# Tuning a minibinder against a carboxymuconolactone decarboxylase-like protein

The target is a bacterial protein containing a carboxymuconolactone decarboxylase-like domain.

Target sequence: MAHFPIQDYEHVTDPKVKAVYEEIRTELGFGMVPNLFKSMASNPDFLEASWKKFRSIILQGDVPRTIKEMIGVAISQANQSQYALQVHLHGLSALGISEEVLQMLVADFDNCPLPEREKAVIRFGLLAATKPRHLKDIHYQQLEELGLDSAEIFELITTANLFTEVNQYTDAIALEIDQL

Starting binder, 94 residues: MDEKTRRILRNPAEILKENLSEEQIAELIARLRSGEKATPKALKIKDPKGQFGLAMLISQLISRARKRGLKVPALGQNKFPEEFIEEIEKIARS

Predicted starting complex, target first:
Amino acid sequence: MAHFPIQDYEHVTDPKVKAVYEEIRTELGFGMVPNLFKSMASNPDFLEASWKKFRSIILQGDVPRTIKEMIGVAISQANQSQYALQVHLHGLSALGISEEVLQMLVADFDNCPLPEREKAVIRFGLLAATKPRHLKDIHYQQLEELGLDSAEIFELITTANLFTEVNQYTDAIALEIDQL
Amino acid sequence: MDEKTRRILRNPAEILKENLSEEQIAELIARLRSGEKATPKALKIKDPKGQFGLAMLISQLISRARKRGLKVPALGQNKFPEEFIEEIEKIARS
Repeated sequence: MAHFPIQDYEHVTDPKVKAVYEEIRTELGFGMVPNLFKSMASNPDFLEASWKKFRSIILQGDVPRTIKEMIGVAISQANQSQYALQVHLHGLSALGISEEVLQMLVADFDNCPLPEREKAVIRFGLLAATKPRHLKDIHYQQLEELGLDSAEIFELITTANLFTEVNQYTDAIALEIDQL
Repeated sequence: MDEKTRRILRNPAEILKENLSEEQIAELIARLRSGEKATPKALKIKDPKGQFGLAMLISQLISRARKRGLKVPALGQNKFPEEFIEEIEKIARS
């Protein structure tokens, strides 16, 4: 059982919470609000800030959301974070990747049918999340040689940081997997 | 410095042409206009490379449109605005 209340839309009375839930339903791609955000609804200002941060980092920018969600899969596998792993897989499914192809990604990332450039980008995001002090000039130079600019690399760093925070939060509160 | 030297992915037109026939592109556009799901399954794309390619292309276009301030729904949640559709049509013609 989650350690914080999960507030379903039909029981929400706070207008800020309602407005944030409607944005999530429209923009995230699940047709519903994940428990991640429902667990924050007793704190409307925090919920709003958390959603805006997530939207700004994950749903906007020059790095495609598919890459960011795949970074999330890699991070969540490394951290054994089951709630977050399922949310990332569902995000990829909502973008149209079939369950069979998702299983290839999960089971054997190194041999999955992504181009090597995209795999290198995802590996950078994983390293940034799990061993940030191991990032050296050579890792940044490799991405620049692949054609990423500093703004795109910034998106990878902030994606890695956000999804690490999500892993820690959802694990710490024993958040239940969404009924999707 | 222009955007073509800073791309994280290959050129969108190349990705689109490599993964979709002209008929599939027309179907993609029709579904975005109507608000129906425009997934690789709906477009009958079974190849894993094609699934990743389409997902990356669409997610990139949505992410960039939102960065510009355009209100764009997630796939299948509502009709896409004509400004977004015109961008895809322009890419398809290039």

The binder's third helix lies across a hydrophobic patch on the target (M70, I97, V101, P113, L114) and the neighboring stretch from G61 to I67. Its first helix sits near the target's charged R117 and D149, and one of its loops meets target G96.

Every structure and outcome here is computed, and none is measured. Mutations always refer to the binder, and each variant is compared with its parent, the best design so far.

## 1. R7H/K67N

Binder R7, in the first helix, hydrogen-bonds through its backbone to target R117. Binder K67, in the third, rests on target G61 and forms a salt bridge with D62. Computationally, the variant binds less favorably than the parent.

H7 only grazes the target, and N67 hydrogen-bonds to the G61 backbone. Giving up the salt bridge may be part of the cost.

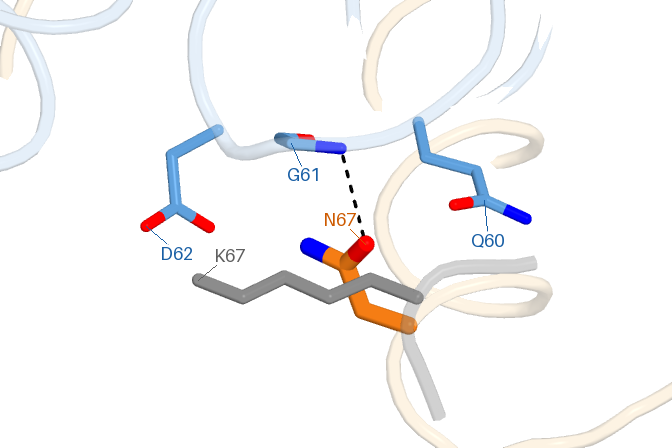
K67N, with the old side chain in gray, the new one in orange, and target Q60, G61 and D62 in blue. These views use one predicted model apiece and draw its polar contacts as dashes; the text goes by what most predictions agree on, which may be fewer bonds.

## 2. P48W/R66M

In the third helix, P48 sits against target V101, M104 and P113, while R66 hydrogen-bonds to the backbone of target E27. For this pair, the predicted verdict is strongly unfavorable.

Both new side chains find contacts, but the binder shifts and its F52 loses target I97 and V101. The bulky tryptophan may lever the helix out of position.

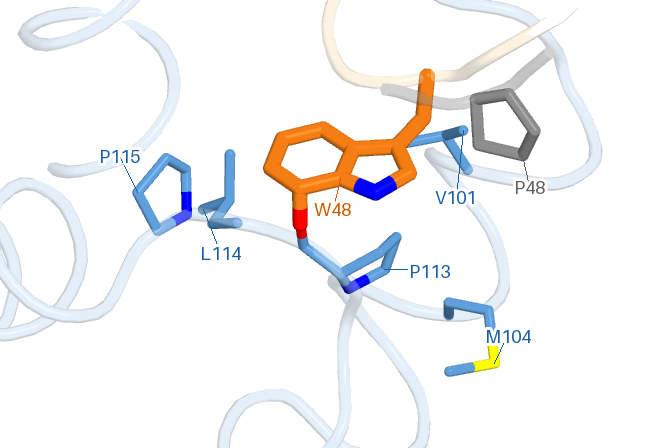
P48W beside target V101, M104, P113 and L114.

## 3. R7L/A55I/R66E

Both arginines change again, along with third-helix A55, which nestles against target L95 and I97. If these mutations were made, binding would be expected to suffer badly.

The model cannot place this variant reliably, so contacts offer no explanation. Crowding by isoleucine and repulsion between E66 and target E27 are both possible.

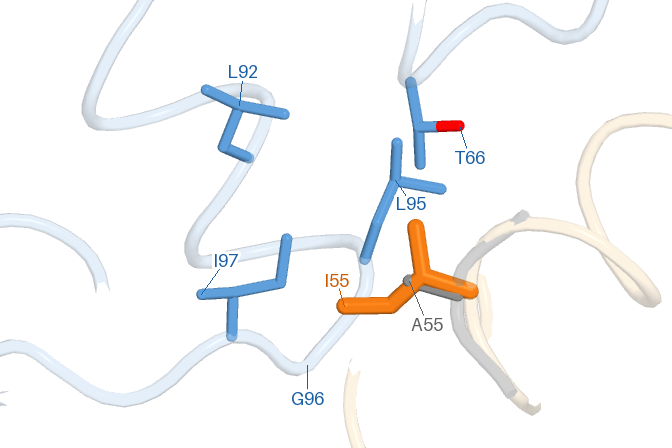
A55I laid onto the parent's pose, near target T66, L95 and I97.

## 4. F52M/G53M

Binder F52 occupies the hydrophobic patch, while its neighbor G53 has no lasting target contact. These mutations seem to enhance predicted affinity, and the variant becomes the parent.

M52 keeps the phenylalanine's partners except V101, and M53 reaches target P115. Replacing glycine plausibly adds packing and steadies the helix, though neither mutation is tested alone.

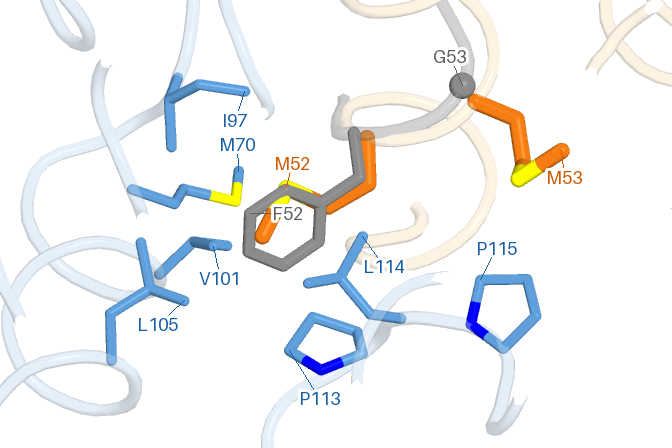
F52M/G53M among target M70, I97, P113, L114 and P115.

## 5. L9A/K49E/R64Q

Binder L9 touches target P64, and K49 skims target P113. Binder R64 has a backbone hydrogen bond to target G61 and a salt bridge to D62. The predicted result is a much looser binder.

A9 now touches D62 and E49 leans on P113, but Q64 disengages and binder M53 loses target P115. The missing charge pair and packing probably both matter.

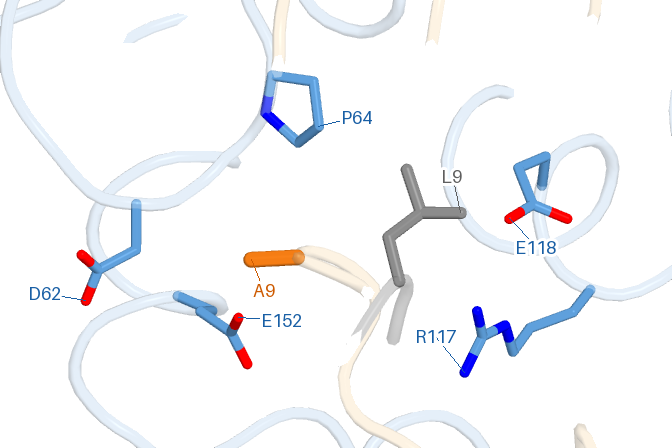
L9A near target D62, P64 and R117.

## 6. N11E/M52F/S63Q

First-helix N11 has no stable partner, and M52 sits in the hydrophobic patch. Third-helix S63 touches target Q60 and shares a backbone hydrogen bond with G61. In the computation, this variant binds more favorably than the parent and replaces it.

E11 forms a salt bridge with target R117, the restored F52 regains target V101, and Q63 hydrogen-bonds to the target backbone at G61, V63 and R65. The binder also shifts, pairing its K4 with target D62 and D149. Glutamine's reach seems to suit this exposed backbone, but the credit cannot be divided.

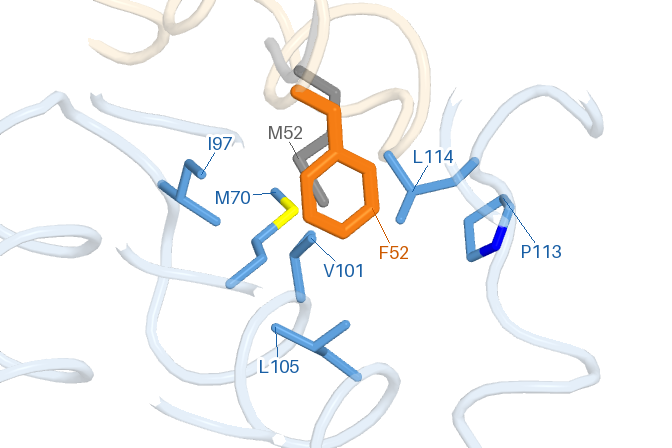
M52F among target M70, I97, V101, P113 and L114.

## 7. P48R/Q51F

Binder P48 rests on target V101, M104 and P113. One turn along, Q51 touches V101 and hydrogen-bonds to both the side chain and backbone of target S98. Here the modelled verdict is strongly unfavorable.

R48 gains a salt bridge with target E100, but F51 merely lies against S98. The new charge pair apparently cannot offset the lost hydrogen bonds and packing.

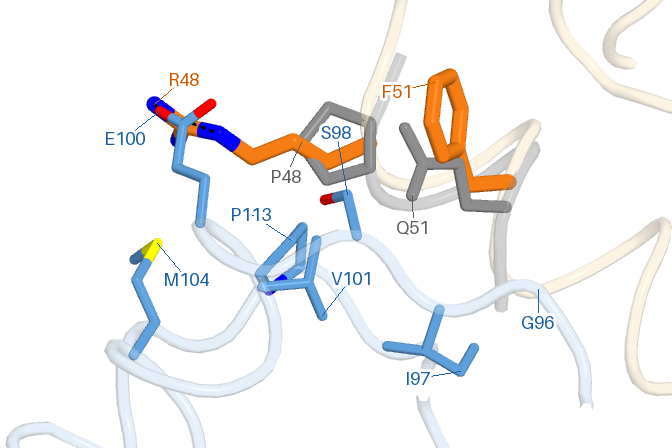
P48R/Q51F beside target S98, E100, V101 and P113.

## 8. K4H/Q63E

Binder K4 pairs with target D62 and D149, and Q63 grips the target backbone at G61, V63 and R65. With these mutations, binding is predicted to be severely compromised.

H4 hydrogen-bonds to D62 without either salt bridge, and E63 keeps only the bond to R65. Glutamate lacks glutamine's donor for backbone carbonyls, and both mutations likely worsen the charge match near D62.

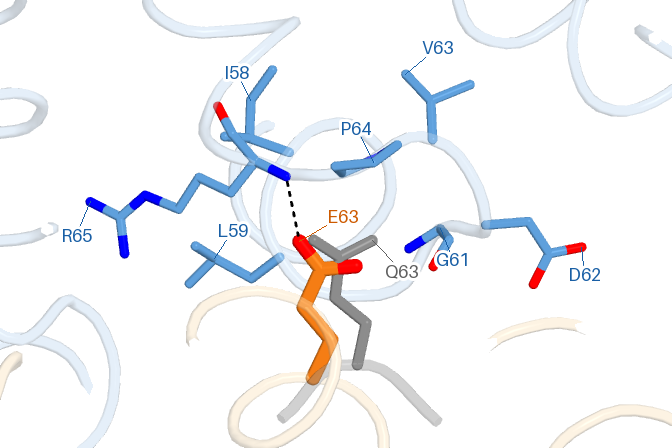
Q63E beside target G61, D62, V63 and R65.

## 9. Q24E/M56I

Second-helix Q24 makes no steady contact, while third-helix M56 touches target T66, I67 and E118. The pair appears to raise computed affinity and is carried forward.

E24 also stays clear of the target. I56 settles on target P64, T66 and I67, and binder K41 gains a backbone hydrogen bond to target G96. A snug fit of the branched side chain is a plausible reason, although E24 could contribute indirectly.

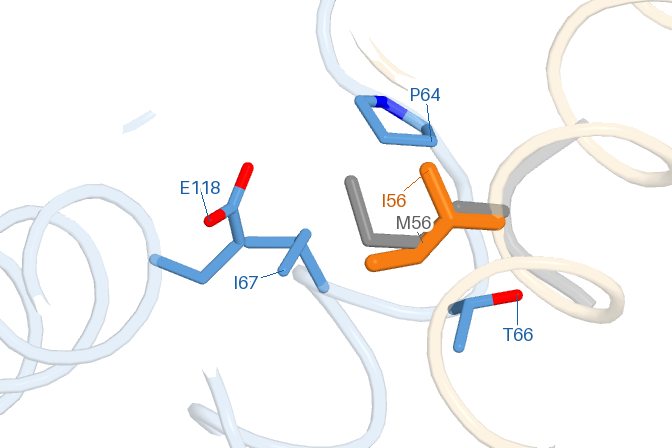
M56I with target P64, T66, I67 and E118.

## 10. E11W/S59E/A74E

Binder E11 pairs with target R117. S59 tucks against target P64 and R65 and hydrogen-bonds to T66, while loop residue A74 brushes the target around E27. The model makes this a far looser binder than the parent.

The pose moves. W11 finds new contacts, but E59 loses the bonds to T66 and E74 holds nothing. Glutamate is probably too large for the serine's niche.

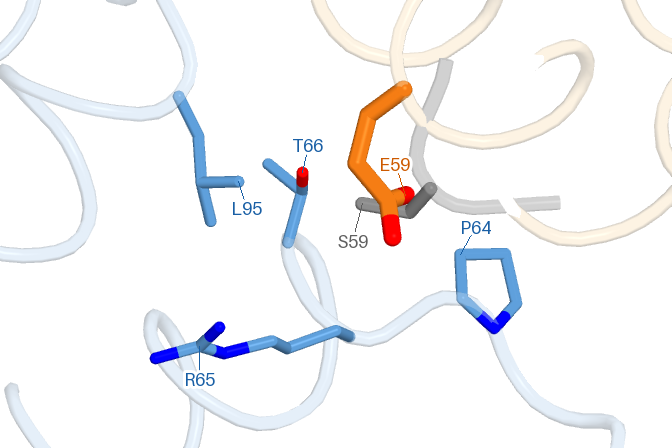
S59E near target P64, R65, T66 and L95.

## 11. K4R/F52D

Binder K4 bridges target D62 and D149, and F52 fills the hydrophobic patch. Computationally, the variant binds much less favorably than the parent.

The binder shifts, leaving R4 only grazing D149, while D52 hydrogen-bonds to target S98 and keeps just V101 from the patch. A short, charged side chain is likely a poor substitute for a ring on this greasy surface.

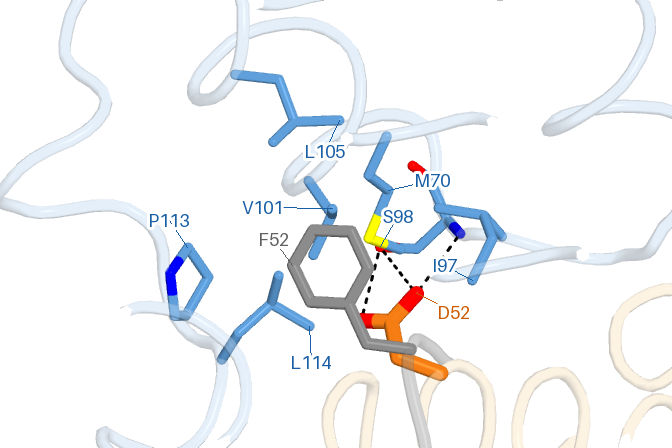
F52D with target M70, I97, S98, V101 and L114.

## 12. P40L/L75M

Both positions lie in binder loops: P40 against target G96, and L75 against target G29, A94 and L95. The predicted verdict on binding is unfavorable.

M75 keeps the same partners, but L40 makes little contact, and binder K41 loses its hydrogen bond to G96. The rigid proline may help hold this loop in shape.

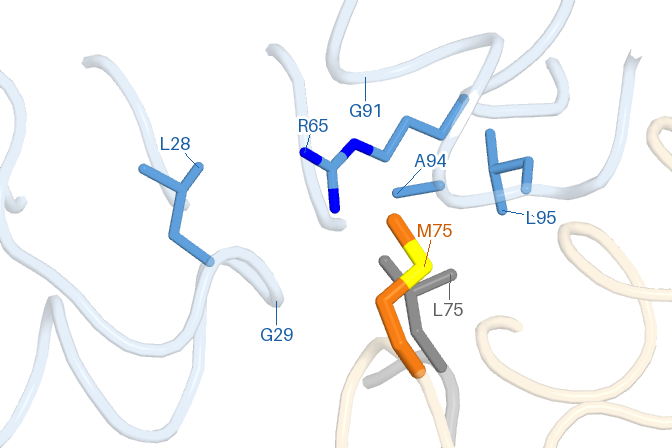
L75M beside target G29, A94 and L95.

## 13. F52K/S59M

Binder F52 covers the hydrophobic patch, and S59 hydrogen-bonds to the side chain and backbone of target T66. Making both mutations would be expected to weaken binding greatly.

No dependable pose emerges. Chemistry suggests a double penalty, with lysine bringing charge to a nonpolar surface and methionine removing the serine's hydroxyl.

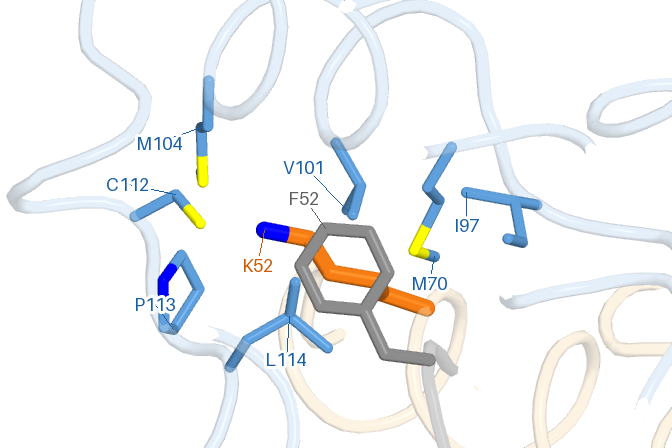
F52K laid onto the parent's pose, among target M70, I97, V101 and L114.

## 14. E11D/Q51E

Binder E11 pairs with target R117, while Q51 engages target S98 and V101. These mutations seem to diminish predicted affinity sharply.

E51 keeps the glutamine's contacts, but D11 loses R117 and binder K4 loses its salt bridges. Aspartate may be too short to secure the first helix, though a cost from the new charge at 51 cannot be excluded.

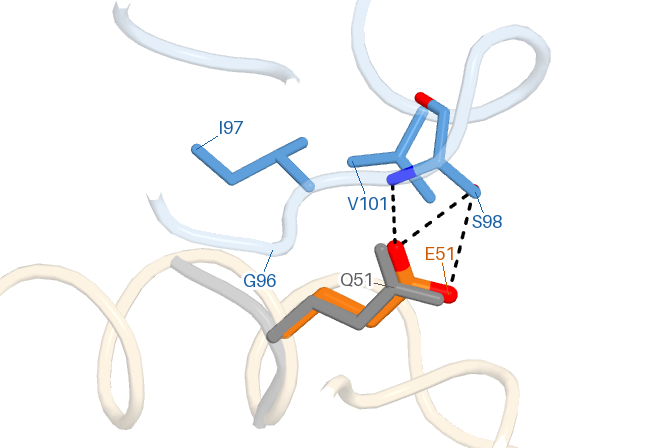
Q51E beside target I97, S98 and V101.

## 15. R7Y/K41D/Q51D

In this parent, R7 pairs with target E152 while lying near the like-charged R117. K41 bonds to target G96, and Q51 to target S98. The variant is predicted to bind far more loosely.

D51 still holds S98, but Y7 and D41 disengage. Binder R6 gains salt bridges as K4 loses its own. The losses in the loop and first helix presumably outweigh that gain.

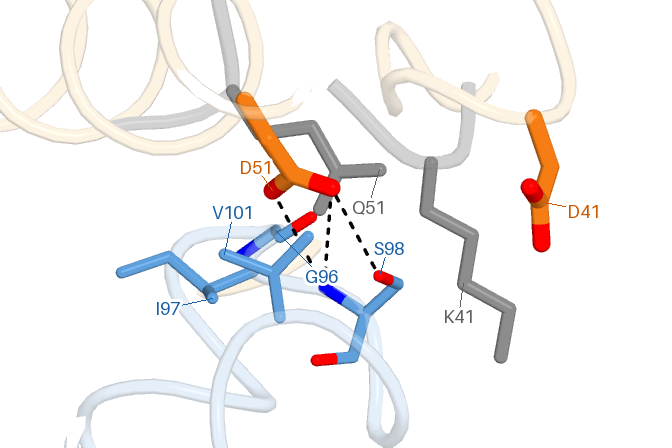
Q51D and K41D near target G96, I97, S98 and V101.

## 16. T39L/I56T

Binder loop residue T39 touches target L95, and I56 rests on target P64, T66 and I67. In the model, this variant binds far less favorably than the parent.

L39 only skims target A94. T56 gains a hydrogen bond to T66 but loses I67, suggesting that nonpolar bulk is worth more here than an extra polar bond. The loop mutation may share the blame.

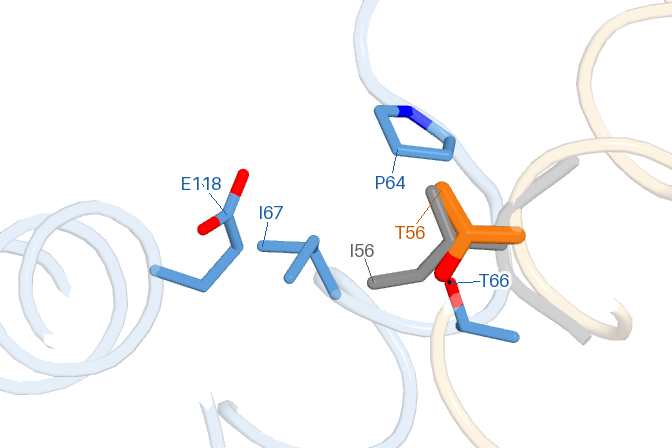
I56T with target P64, T66 and I67.

## 17. K4E/A55L

Binder K4 sits among target D62, D149 and E152. A55 touches target I97 and bonds through its backbone to T66. The computed verdict is strongly unfavorable.

L55 adds packing against target T66 and L95, whereas E4 loses contact. Repulsion from the acidic cluster is a likely cause, though leucine could also crowd the interface.

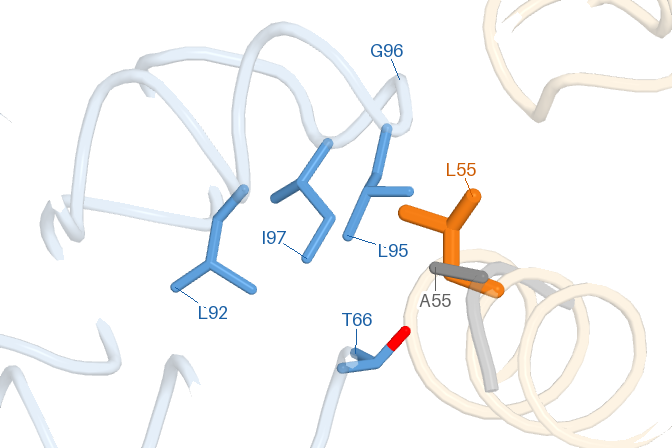
A55L beside target T66, L95 and I97.

## 18. R7F/F52L/K67Q

Binder R7 and K67 form salt bridges with target E152 and D62, respectively, and F52 lies in the hydrophobic patch. If these mutations were made, predicted binding would fall steeply.

L52 keeps the patch contacts and adds target L105, and Q67 hydrogen-bonds to target G61 and D62. However, F7 disengages and binder E11 loses target R117. Lost charge pairs seem a likelier explanation than the leucine.

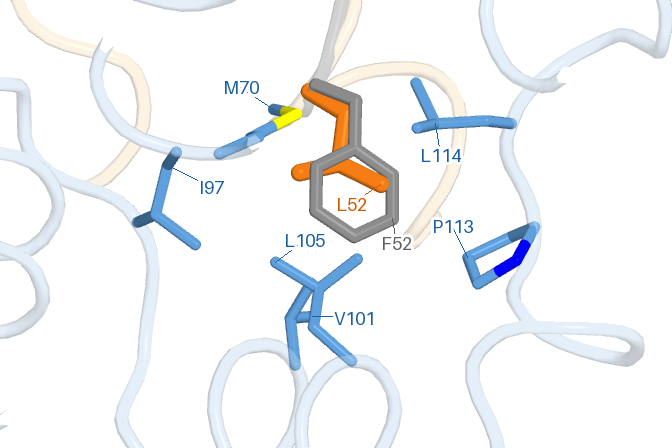
F52L among target M70, I97, V101, L105 and L114.

## The best design

Variant 9 is the overall best, with predicted binding far better than that of the start. It carries N11E/Q24E/G53M/M56I/S63Q, with the original phenylalanine back at position 52.

Final sequence: MDEKTRRILREPAEILKENLSEEEIAELIARLRSGEKATPKALKIKDPKGQFMLAILISQLIQRARKRGLKVPALGQNKFPEEFIEEIEKIARS

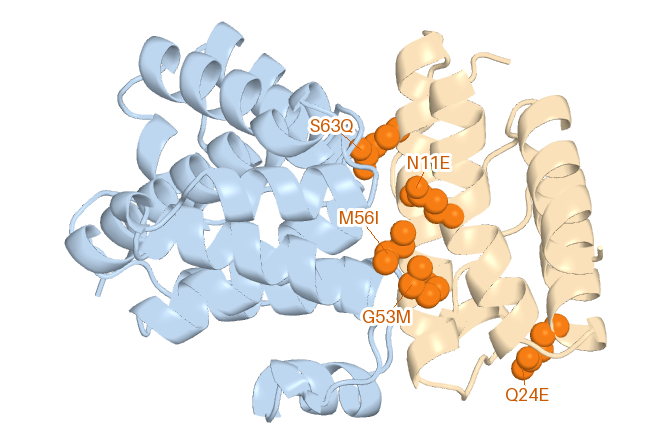
The final complex, with the target in pale blue, the binder in pale orange, and side chains that differ from the start as orange spheres.

## What this target wants

The predictions favor a third helix with a nonpolar center: F52 on the hydrophobic patch, M53 against target P115, and I56 against target P64, T66 and I67. Neutral hydrogen-bonding residues flank it, with Q51 at target S98, a small S59 at target T66, and Q63 along the target backbone from G61 to R65.

Around that center, they favor matched charges. Binder K4, R7, R64 and K67 face the target's acidic D62, D149 and E152, while binder E11 reaches target R117. The best design also keeps its prolines at 40 and 48, a small A55, and the backbone bond from K41 to target G96.

Because the mutations come in groups, these preferences are inferences. Still, the predictions argue against charge at binder position 52, acids at 4, 51 or 63, a polar residue at 56, extra bulk at 48, 55 or 59, and trading salt bridges for neutral contacts.